User: A lone tryptophan marks a mostly helical site on my target, a DUF982 domain-containing protein from Xanthobacteraceae.

Target: MSERWDMNLSEPVSFHKDGEARTLRTLDDARGLLSAHEPSEGDRELCQAAVTTVTKAASSGQPSDREMATEQMRILLRSLGWI

Starting minibinder: SEKELDKLFVRLARFFKKNPDYPDAQEGVEKIKSPEELLKYYEEFLKKTEEEIKSGKLSEDERDYAIAMRYTLIARIRNLKEELQ

Co-folded model of the target and the binder:
Amino acid sequence: MSERWDMNLSEPVSFHKDGEARTLRTLDDARGLLSAHEPSEGDRELCQAAVTTVTKAASSGQPSDREMATEQMRILLRSLGWI
Amino acid sequence: SEKELDKLFVRLARFFKKNPDYPDAQEGVEKIKSPEELLKYYEEFLKKTEEEIKSGKLSEDERDYAIAMRYTLIARIRNLKEELQ
């Protein structure tokens, strides 16, 4: 059975990047941001944690896993200075 | 260059498909009521995860997941400690 990338994060995550306001709403939105991002030495561990939690949430669909992915994305975005 | 995180997405998706019941730190968190209790829970889980990684008993796929979980736990513990100060 395929992953559930179209499921929502536990809540939308708003941030700013390159002077633009953006919002992550789905697991696929989070995946797209992560896929486009080139990890630096300073954020590599947080990127890997974000990928892990987002993938787990897409695989399971469970609300608790989606909550974890949402929080991990917020932590990453804060570390990047985008929140 | 090749998208490093895309490769990780593929490996982890495959692992979770093969191992839907593999234990993770999120199990049992709903019953934890305080941030101090949650911090202790994550620290214990991290210690166990590190022991498993060093044991040499994990399969290659289990080891990849355990290493990724270790990073997740470290990030969560850091965040909780900051909130508790």
């Amino acid at each position: 059975m395929s992953e559930r990338w179209d499921m929502n994060l536990s809540e939308p995550v708003s941030f700013h990047k390159d002077g633009e306001a953006r919002t992550l709403r789905t697991l696929d939105d989070a995946r797209g941001l992560l896929s486009a991002h080139e990890p630096s030495e300073g954020d590599r561990e947080l990127c890997q944690a974000a990928v892990t939690t987002v993938t787990k949430a897409a695989s399971s669909g469970q609300p608790s896993d989606r909550e974890m992915a949402t929080e991990q994305m917020r932590i990453l975005l804060r570390s990047l200075g985008w929140i | 260059s090749e998208k490093e995180l895309d490769k990780l997405f593929v490996r982890l998706a495959r692992f979770f498909k093969k191992n839907p019941d593999y234990p993770d730190a999120q199990e049992g968190v709903e019953k934890i009521k305080s941030p101090e209790e949650l911090l202790k829970y994550y620290e214990e889980f991290l210690k166990k995860t590190e022991e498993e990684i060093k044991s040499g008993k994990l399969s290659e796929d289990e080891r990849d997941y355990a290493i990724a979980m270790r990073y997740t736990l470290i990030a969560r513990i850091r965040n909780l400690k900051e909130e508790l100060q």

How do they meet?

Reply: Every structure and outcome here is computed, not measured. The binder's first helix lays Leu5, Leu8, Phe9 and Leu12 around target Val51, with Phe9 reaching that tryptophan, Trp5. Its third helix meets target Glu45, Met68 and Glu71. Each round mutates the template, the best binder so far.

User: Binder Glu4 pairs with target Arg44, Phe9 touches Trp5, and Phe16 touches Lys56. What is the impact of tryptophan in place of Glu4, tyrosine in place of Phe9 and leucine in place of Phe16?

Reply: Predicted binding strength falls sharply, and no reliable pose emerges. The mutations come together, so none can be singled out.

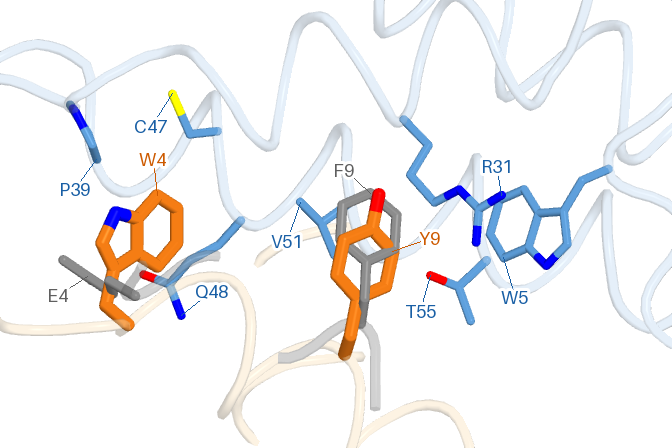
Tyrosine in place of Phe9 and tryptophan in place of Glu4 (old side chains gray, new orange), near target Trp5, Pro39 and Val51 (blue). These views use one predicted model apiece and draw its polar contacts as dashes; only those that persist from model to model count as bonds in the text.

User: Binder Arg76 rests against target Met68 and Glu71. Does aspartate in its place hurt binding?

Reply: No, it is predicted to help greatly, and this becomes the template. Asp76 sits near the similarly charged Glu71, which cannot explain a gain. New contacts from binder Phe16 and Tyr65 to target Thr52 may contribute.

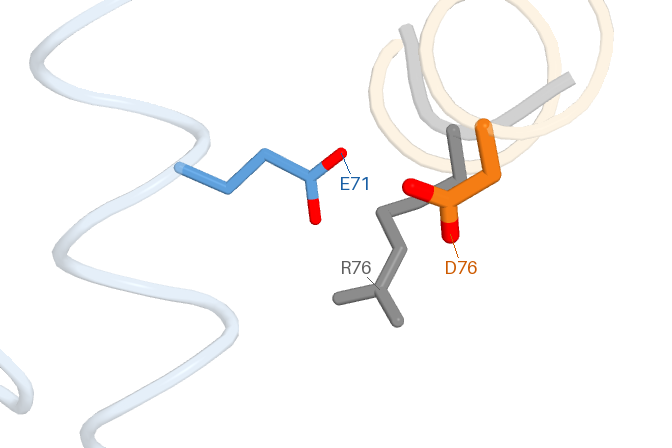
Aspartate in place of Arg76, beside target Glu71.

User: Binder Glu2, Asp24 and Glu27 have no lasting target contacts. Is the effect of serine, asparagine and valine in their respective places positive, negative or null?

Reply: Strongly negative for predicted affinity. Ser2 skims the target, Asn24 meets its Lys56 and Met68, and Val27 reaches its Leu46. The binder shifts and loses Tyr65's contacts with target Thr52 and Lys56, possibly a poor trade.

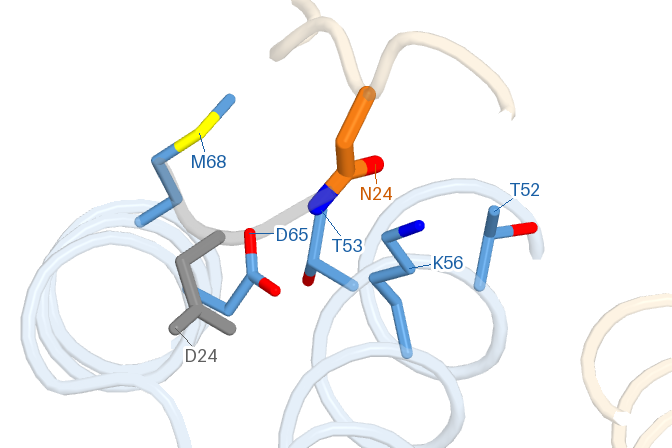
Asparagine in place of Asp24, near target Lys56, Asp65 and Met68.

User: Would serine in place of binder Val10, which has no steady target partner, tighten or loosen the grip?

Reply: Loosen it considerably, in the prediction. Ser10 has no partner either, but binder Phe16 loses target Thr52. Perhaps valine supports the binder's own fold.

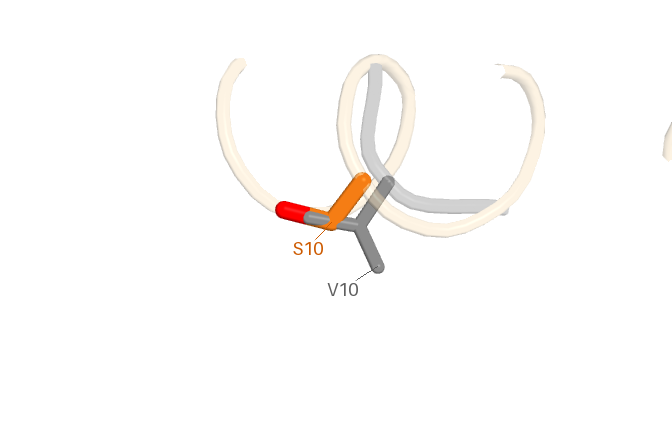
Serine in place of Val10, with no target residue nearby.

User: Binder Leu8 lies against target Gln48 and Val51. Is the variant with histidine in its place stronger?

Reply: No, it is expected to bind about as well, so the template stays. His8 hydrogen-bonds to Gln48, which may offset losing Val51.

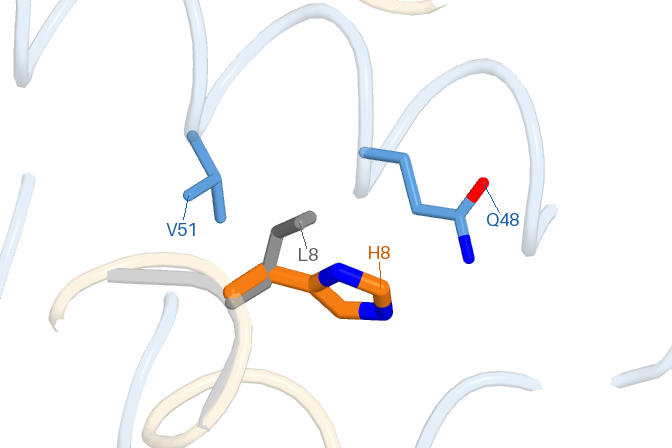
Histidine in place of Leu8, beside target Gln48 and Val51.

User: Binder Lys3 grazes target Ser35, Phe9 meets Trp5 and Leu34, and Phe16 covers Thr55. What follows from phenylalanine in place of Lys3 and tryptophan in place of both Phe9 and Phe16?

Reply: Computed binding strength drops steeply. Phe3 finds no partner, Trp9 adds target Val54 and Thr55, and Trp16 bonds to Thr52's backbone. The binder moves and loses its salt bridge to target Arg44, suggesting that the added bulk fits poorly.

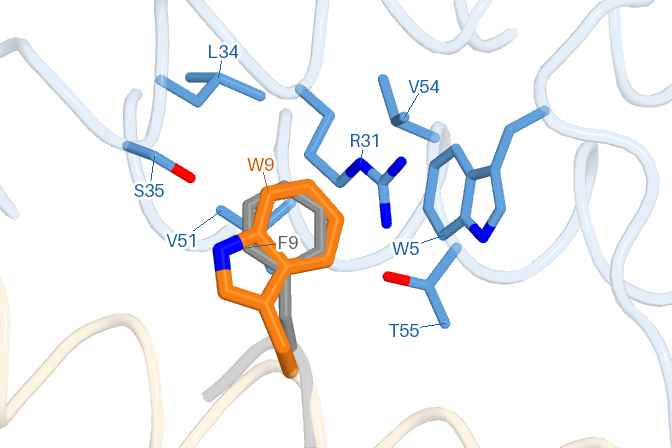
Tryptophan in place of Phe9, among target Trp5, Arg31, Leu34 and Val51.

User: Binder Leu8 touches target Gln48 and Val51, while Glu2 and Gln26 lack steady partners. Do methionine in place of Leu8 and asparagine in place of both Glu2 and Gln26 hurt?

Reply: No, predicted binding is essentially unchanged, and the template stays. Met8 keeps leucine's partners, Asn2 bonds to the target backbone at Ser35 and His37, and Asn26 brushes Ser64. Binder Leu5 loses some packing, perhaps cancelling any gain.

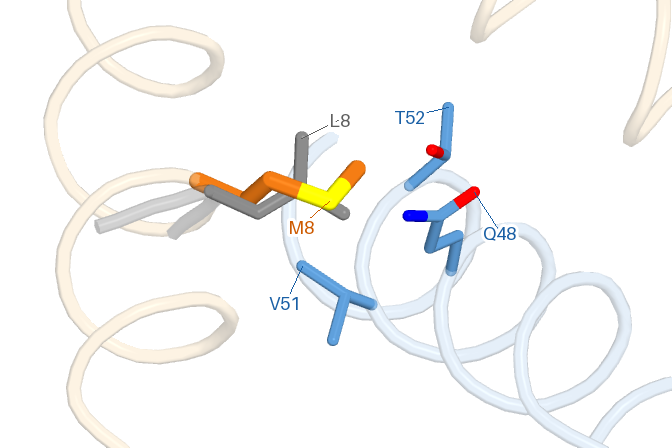
Methionine in place of Leu8, near target Gln48, Val51 and Thr52.

User: Binder Tyr71 hydrogen-bonds to target Glu45 and leans on Leu46. Is lysine in its place positive, negative or null for affinity?

Reply: Very negative, as modelled. Lys71 holds nothing steadily and the pose changes. A positive charge apparently cannot replace the ring's packing and hydrogen bond, even near a glutamate.

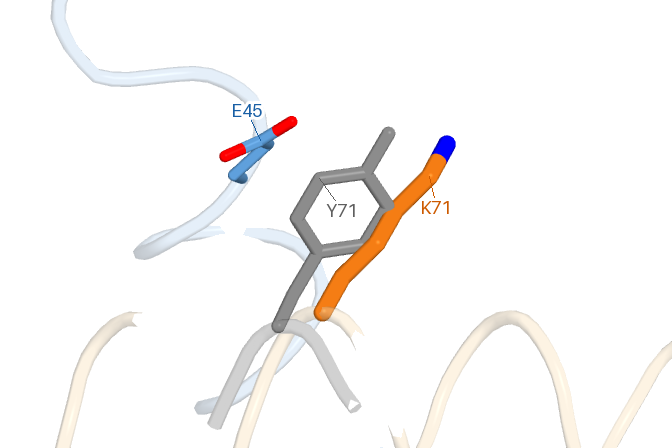
Lysine in place of Tyr71, with target Glu45.

User: Binder Leu12 sits on target Thr52 and Thr55. Would glycine in its place tighten or loosen the hold?

Reply: The predicted hold loosens greatly, with no dependable pose. Glycine removes the side chain covering those threonines and probably weakens the helix too.

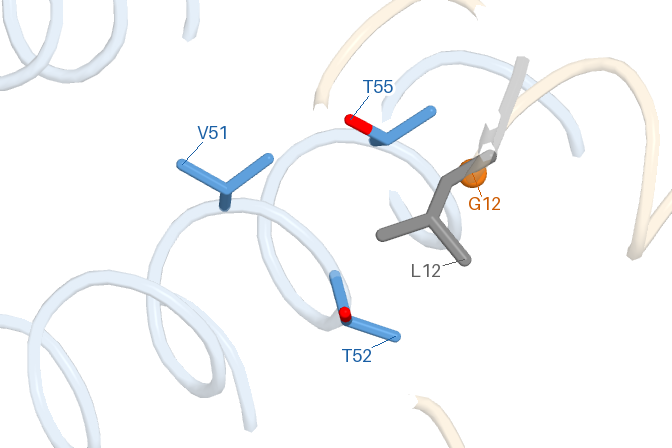
Glycine in place of Leu12, opposite target Val51, Thr52 and Thr55.

User: Binder Glu4, Leu8 and Phe16 touch target Arg44, Val51 and Lys56, respectively. Do threonine, phenylalanine and tyrosine in their places make a stronger binder?

Reply: No, it is predicted to be much weaker. With no trustworthy pose, contacts cannot show why.

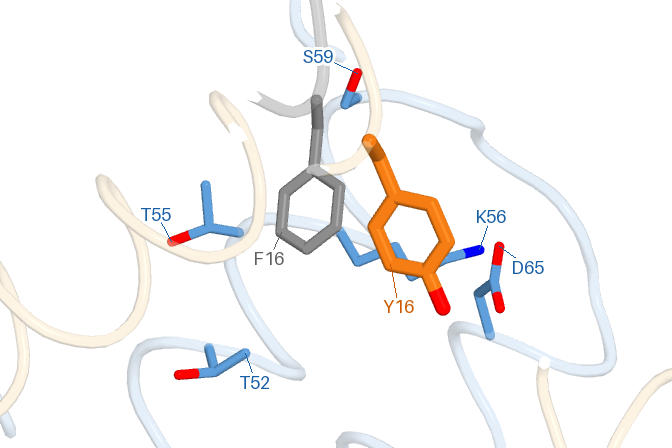
Tyrosine in place of Phe16, overlaid on the template's pose near target Thr52, Thr55 and Lys56.

User: Binder Ala13 only brushes target Glu3 and Thr55. What is the impact of glycine in its place?

Reply: Computed binding is about the same, and the template keeps alanine. Gly13 still grazes Thr55, and there is probably little packing to lose.

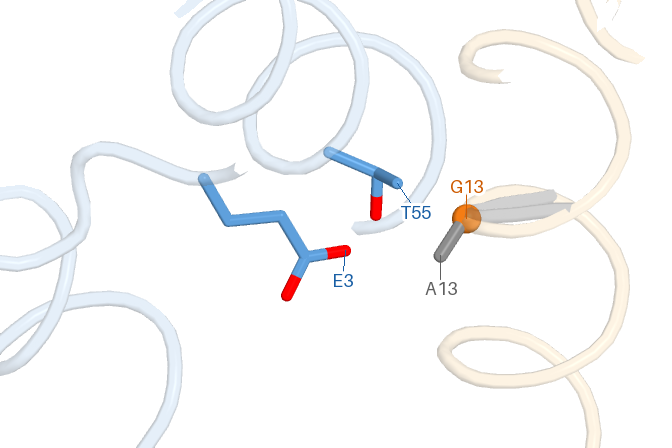
Glycine in place of Ala13, near target Glu3 and Thr55.

User: Binder Leu5 and Phe9 share target Leu34 and Val51, while Ala13 skims Thr55. Do methionine, valine and asparagine in their respective places hurt?

Reply: Yes, predicted binding suffers badly. The pose moves, Met5 lacks leucine's contacts with target Pro39 and Cys47, Val9 hardly reaches Val51, and Asn13 has no partner. Lost hydrophobic packing is a plausible cause.

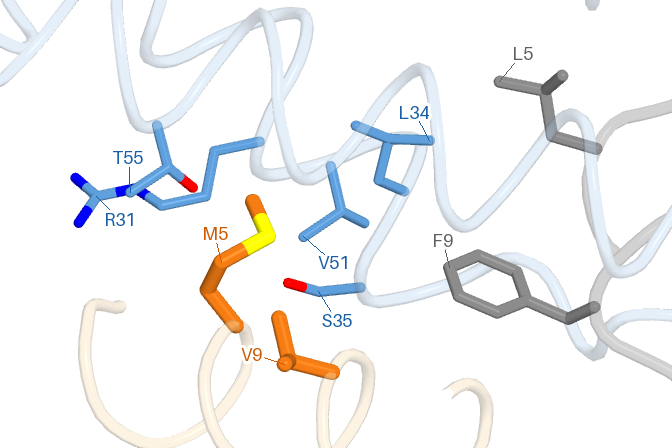
Methionine in place of Leu5 and valine in place of Phe9, near target Arg31, Leu34 and Val51.

User: Binder Lys3 lightly touches target Ser35 and Ala36. Is glutamate in its place positive, negative or null?

Reply: Strongly negative for modelled affinity. The glutamate finds no partner, and neighboring binder Glu4 loses target Arg44. Reversing the charge may unsettle this end of the helix.

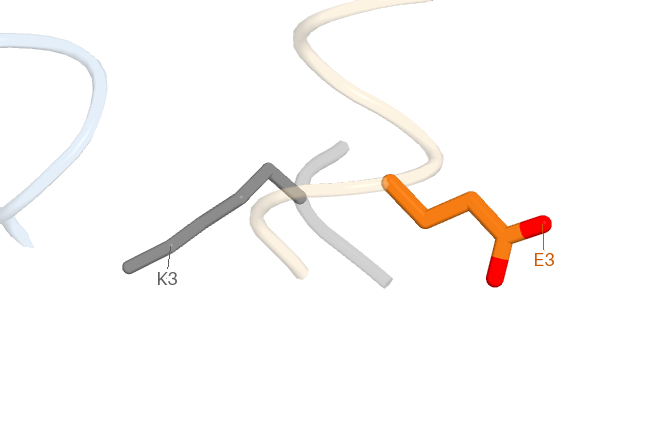
Glutamate in place of Lys3, with no target residue nearby.

User: Binder Leu8 meets target Val51, while Ile67 and Tyr71 flank target Glu45. Would tyrosine, alanine and arginine in their respective places tighten or loosen the grip?

Reply: The computed grip loosens greatly, leaving no convincing pose. Losing Tyr71 may contribute, as with lysine earlier, but this round cannot isolate it.

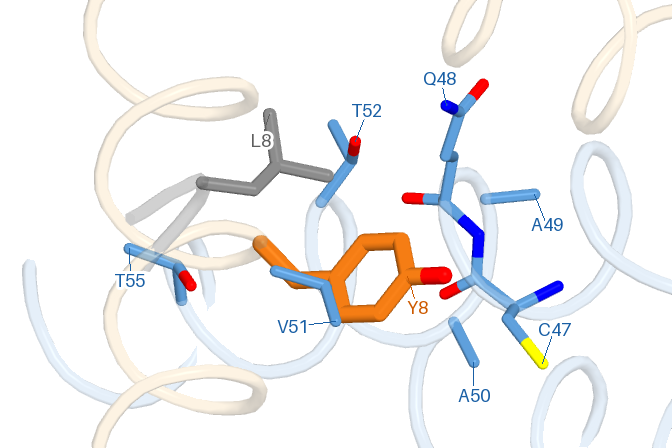
Tyrosine in place of Leu8, overlaid on the template's pose near target Gln48, Val51 and Thr52.

User: Binder Phe9 nestles among target Trp5, Arg31, Leu34 and Val51. Is the variant with serine in its place stronger?

Reply: No, it is expected to be far weaker, and its pose is uncertain. Small, polar serine presumably leaves that largely hydrophobic pocket empty.

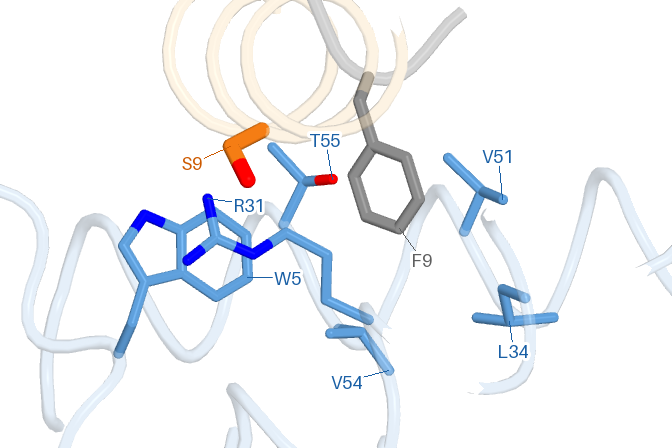
Serine in place of Phe9, overlaid on the template's pose near target Trp5, Leu34 and Val51.

User: Binder Leu8 touches target Val51, Ala68 touches Ala49, and Asp76 lies near Glu71. What follows from asparagine, tryptophan and histidine in those respective binder positions?

Reply: Predicted binding strength decreases sharply, with no settled pose. Tryptophan may crowd the space where alanine fits, though the other mutations could also matter.

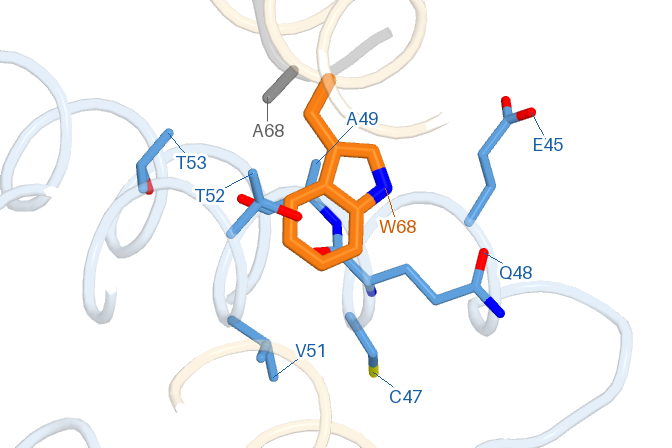
Tryptophan in place of Ala68, overlaid on the template's pose near target Gln48, Ala49 and Thr52.

User: Binder Leu5 contacts target Leu34, Pro39, Cys47 and Val51. Does isoleucine in its place hurt?

Reply: No, modelled binding hardly changes, and the template stays. Ile5 keeps all but Cys47, which seems sufficient even though binder Glu4 loses its salt bridge.

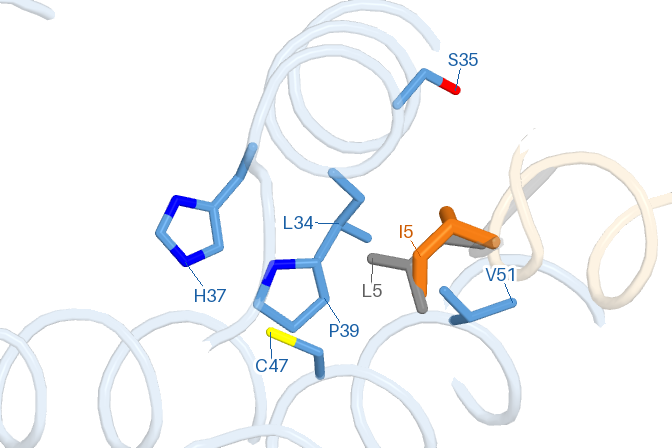
Isoleucine in place of Leu5, among target Leu34, Pro39, Cys47 and Val51.

User: Binder Tyr22 hydrogen-bonds through its backbone to target Lys56, while Arg14 and Glu27 lack steady partners. What is the effect of glutamate in place of Arg14, proline in place of Tyr22 and aspartate in place of Glu27?

Reply: Very negative for predicted affinity, with no reliable pose. Proline could distort the loop, but its share is unknown.

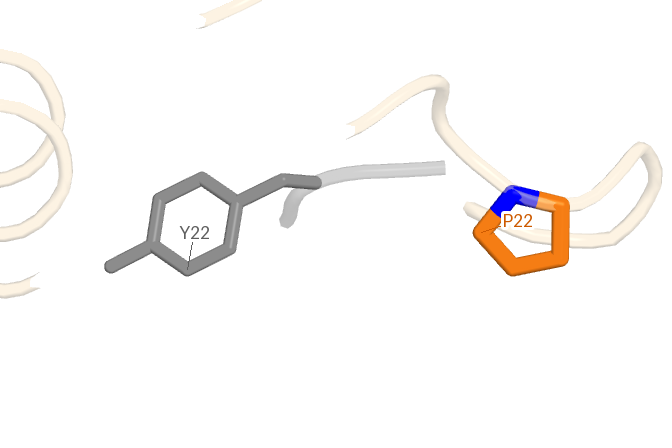
Proline in place of Tyr22, overlaid on the template's pose with no target residue nearby.

User: Binder Glu2 and Asp24 have no lasting partners, and Asp76 lies near target Glu71. Would serine, asparagine and arginine in their respective places tighten or loosen the grip?

Reply: Tighten it, in the prediction, making this the template. Ser2 bonds to the target backbone at Ser35 and His37, Asn24 hydrogen-bonds to target Ser64 and Asp65, and Arg76 forms a salt bridge with Glu71. Removing negative charges near acidic residues may help. The same serine and asparagine fare badly alongside Val27 and Asp76, so context appears to matter.

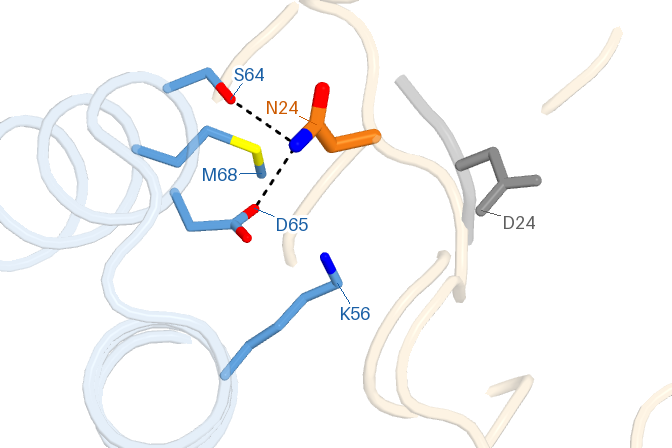
Asparagine in place of Asp24, near target Lys56, Ser64 and Asp65.

User: Which design is best overall, and what does this target want?

Reply: The best is that latest template: SSKELDKLFVRLARFFKKNPDYPNAQEGVEKIKSPEELLKYYEEFLKKTEEEIKSGKLSEDERDYAIAMRYTLIARIRNLKEELQ

It is predicted to bind far better than the start, with a confidently modelled interface. With Arg76 restored, it differs only by Ser2 and Asn24.

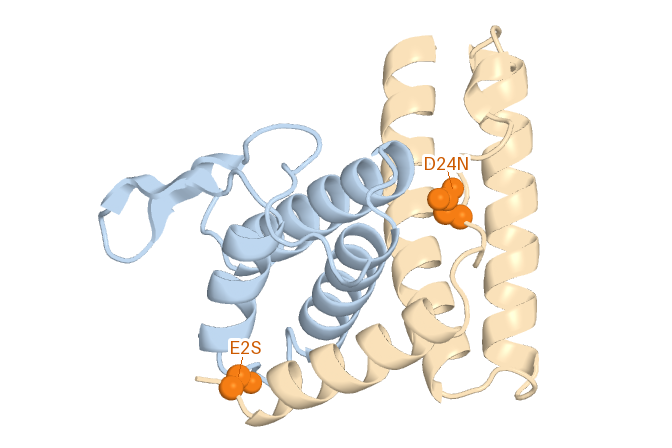
The final complex, with the target pale blue, the binder pale orange, and Ser2 and Asn24 as orange spheres.

The predictions favor a hydrophobic face on the binder's first helix: Phe9 against target Trp5, Leu12 and Phe16 over target Thr52 and Thr55, and medium-sized side chains at positions 5 and 8, where isoleucine and histidine, respectively, are tolerated. They also favor binder Tyr71 against target Glu45 and, as a set, neutral hydrogen-bonding residues at 2 and 24 with Arg76 facing target Glu71.

They disfavor stripping the bulk from binder Phe9 or Leu12, lysine at 71, glutamate at 3 and serine at 10. Larger aromatics at the interface also fare poorly, though they appear only in combined mutations.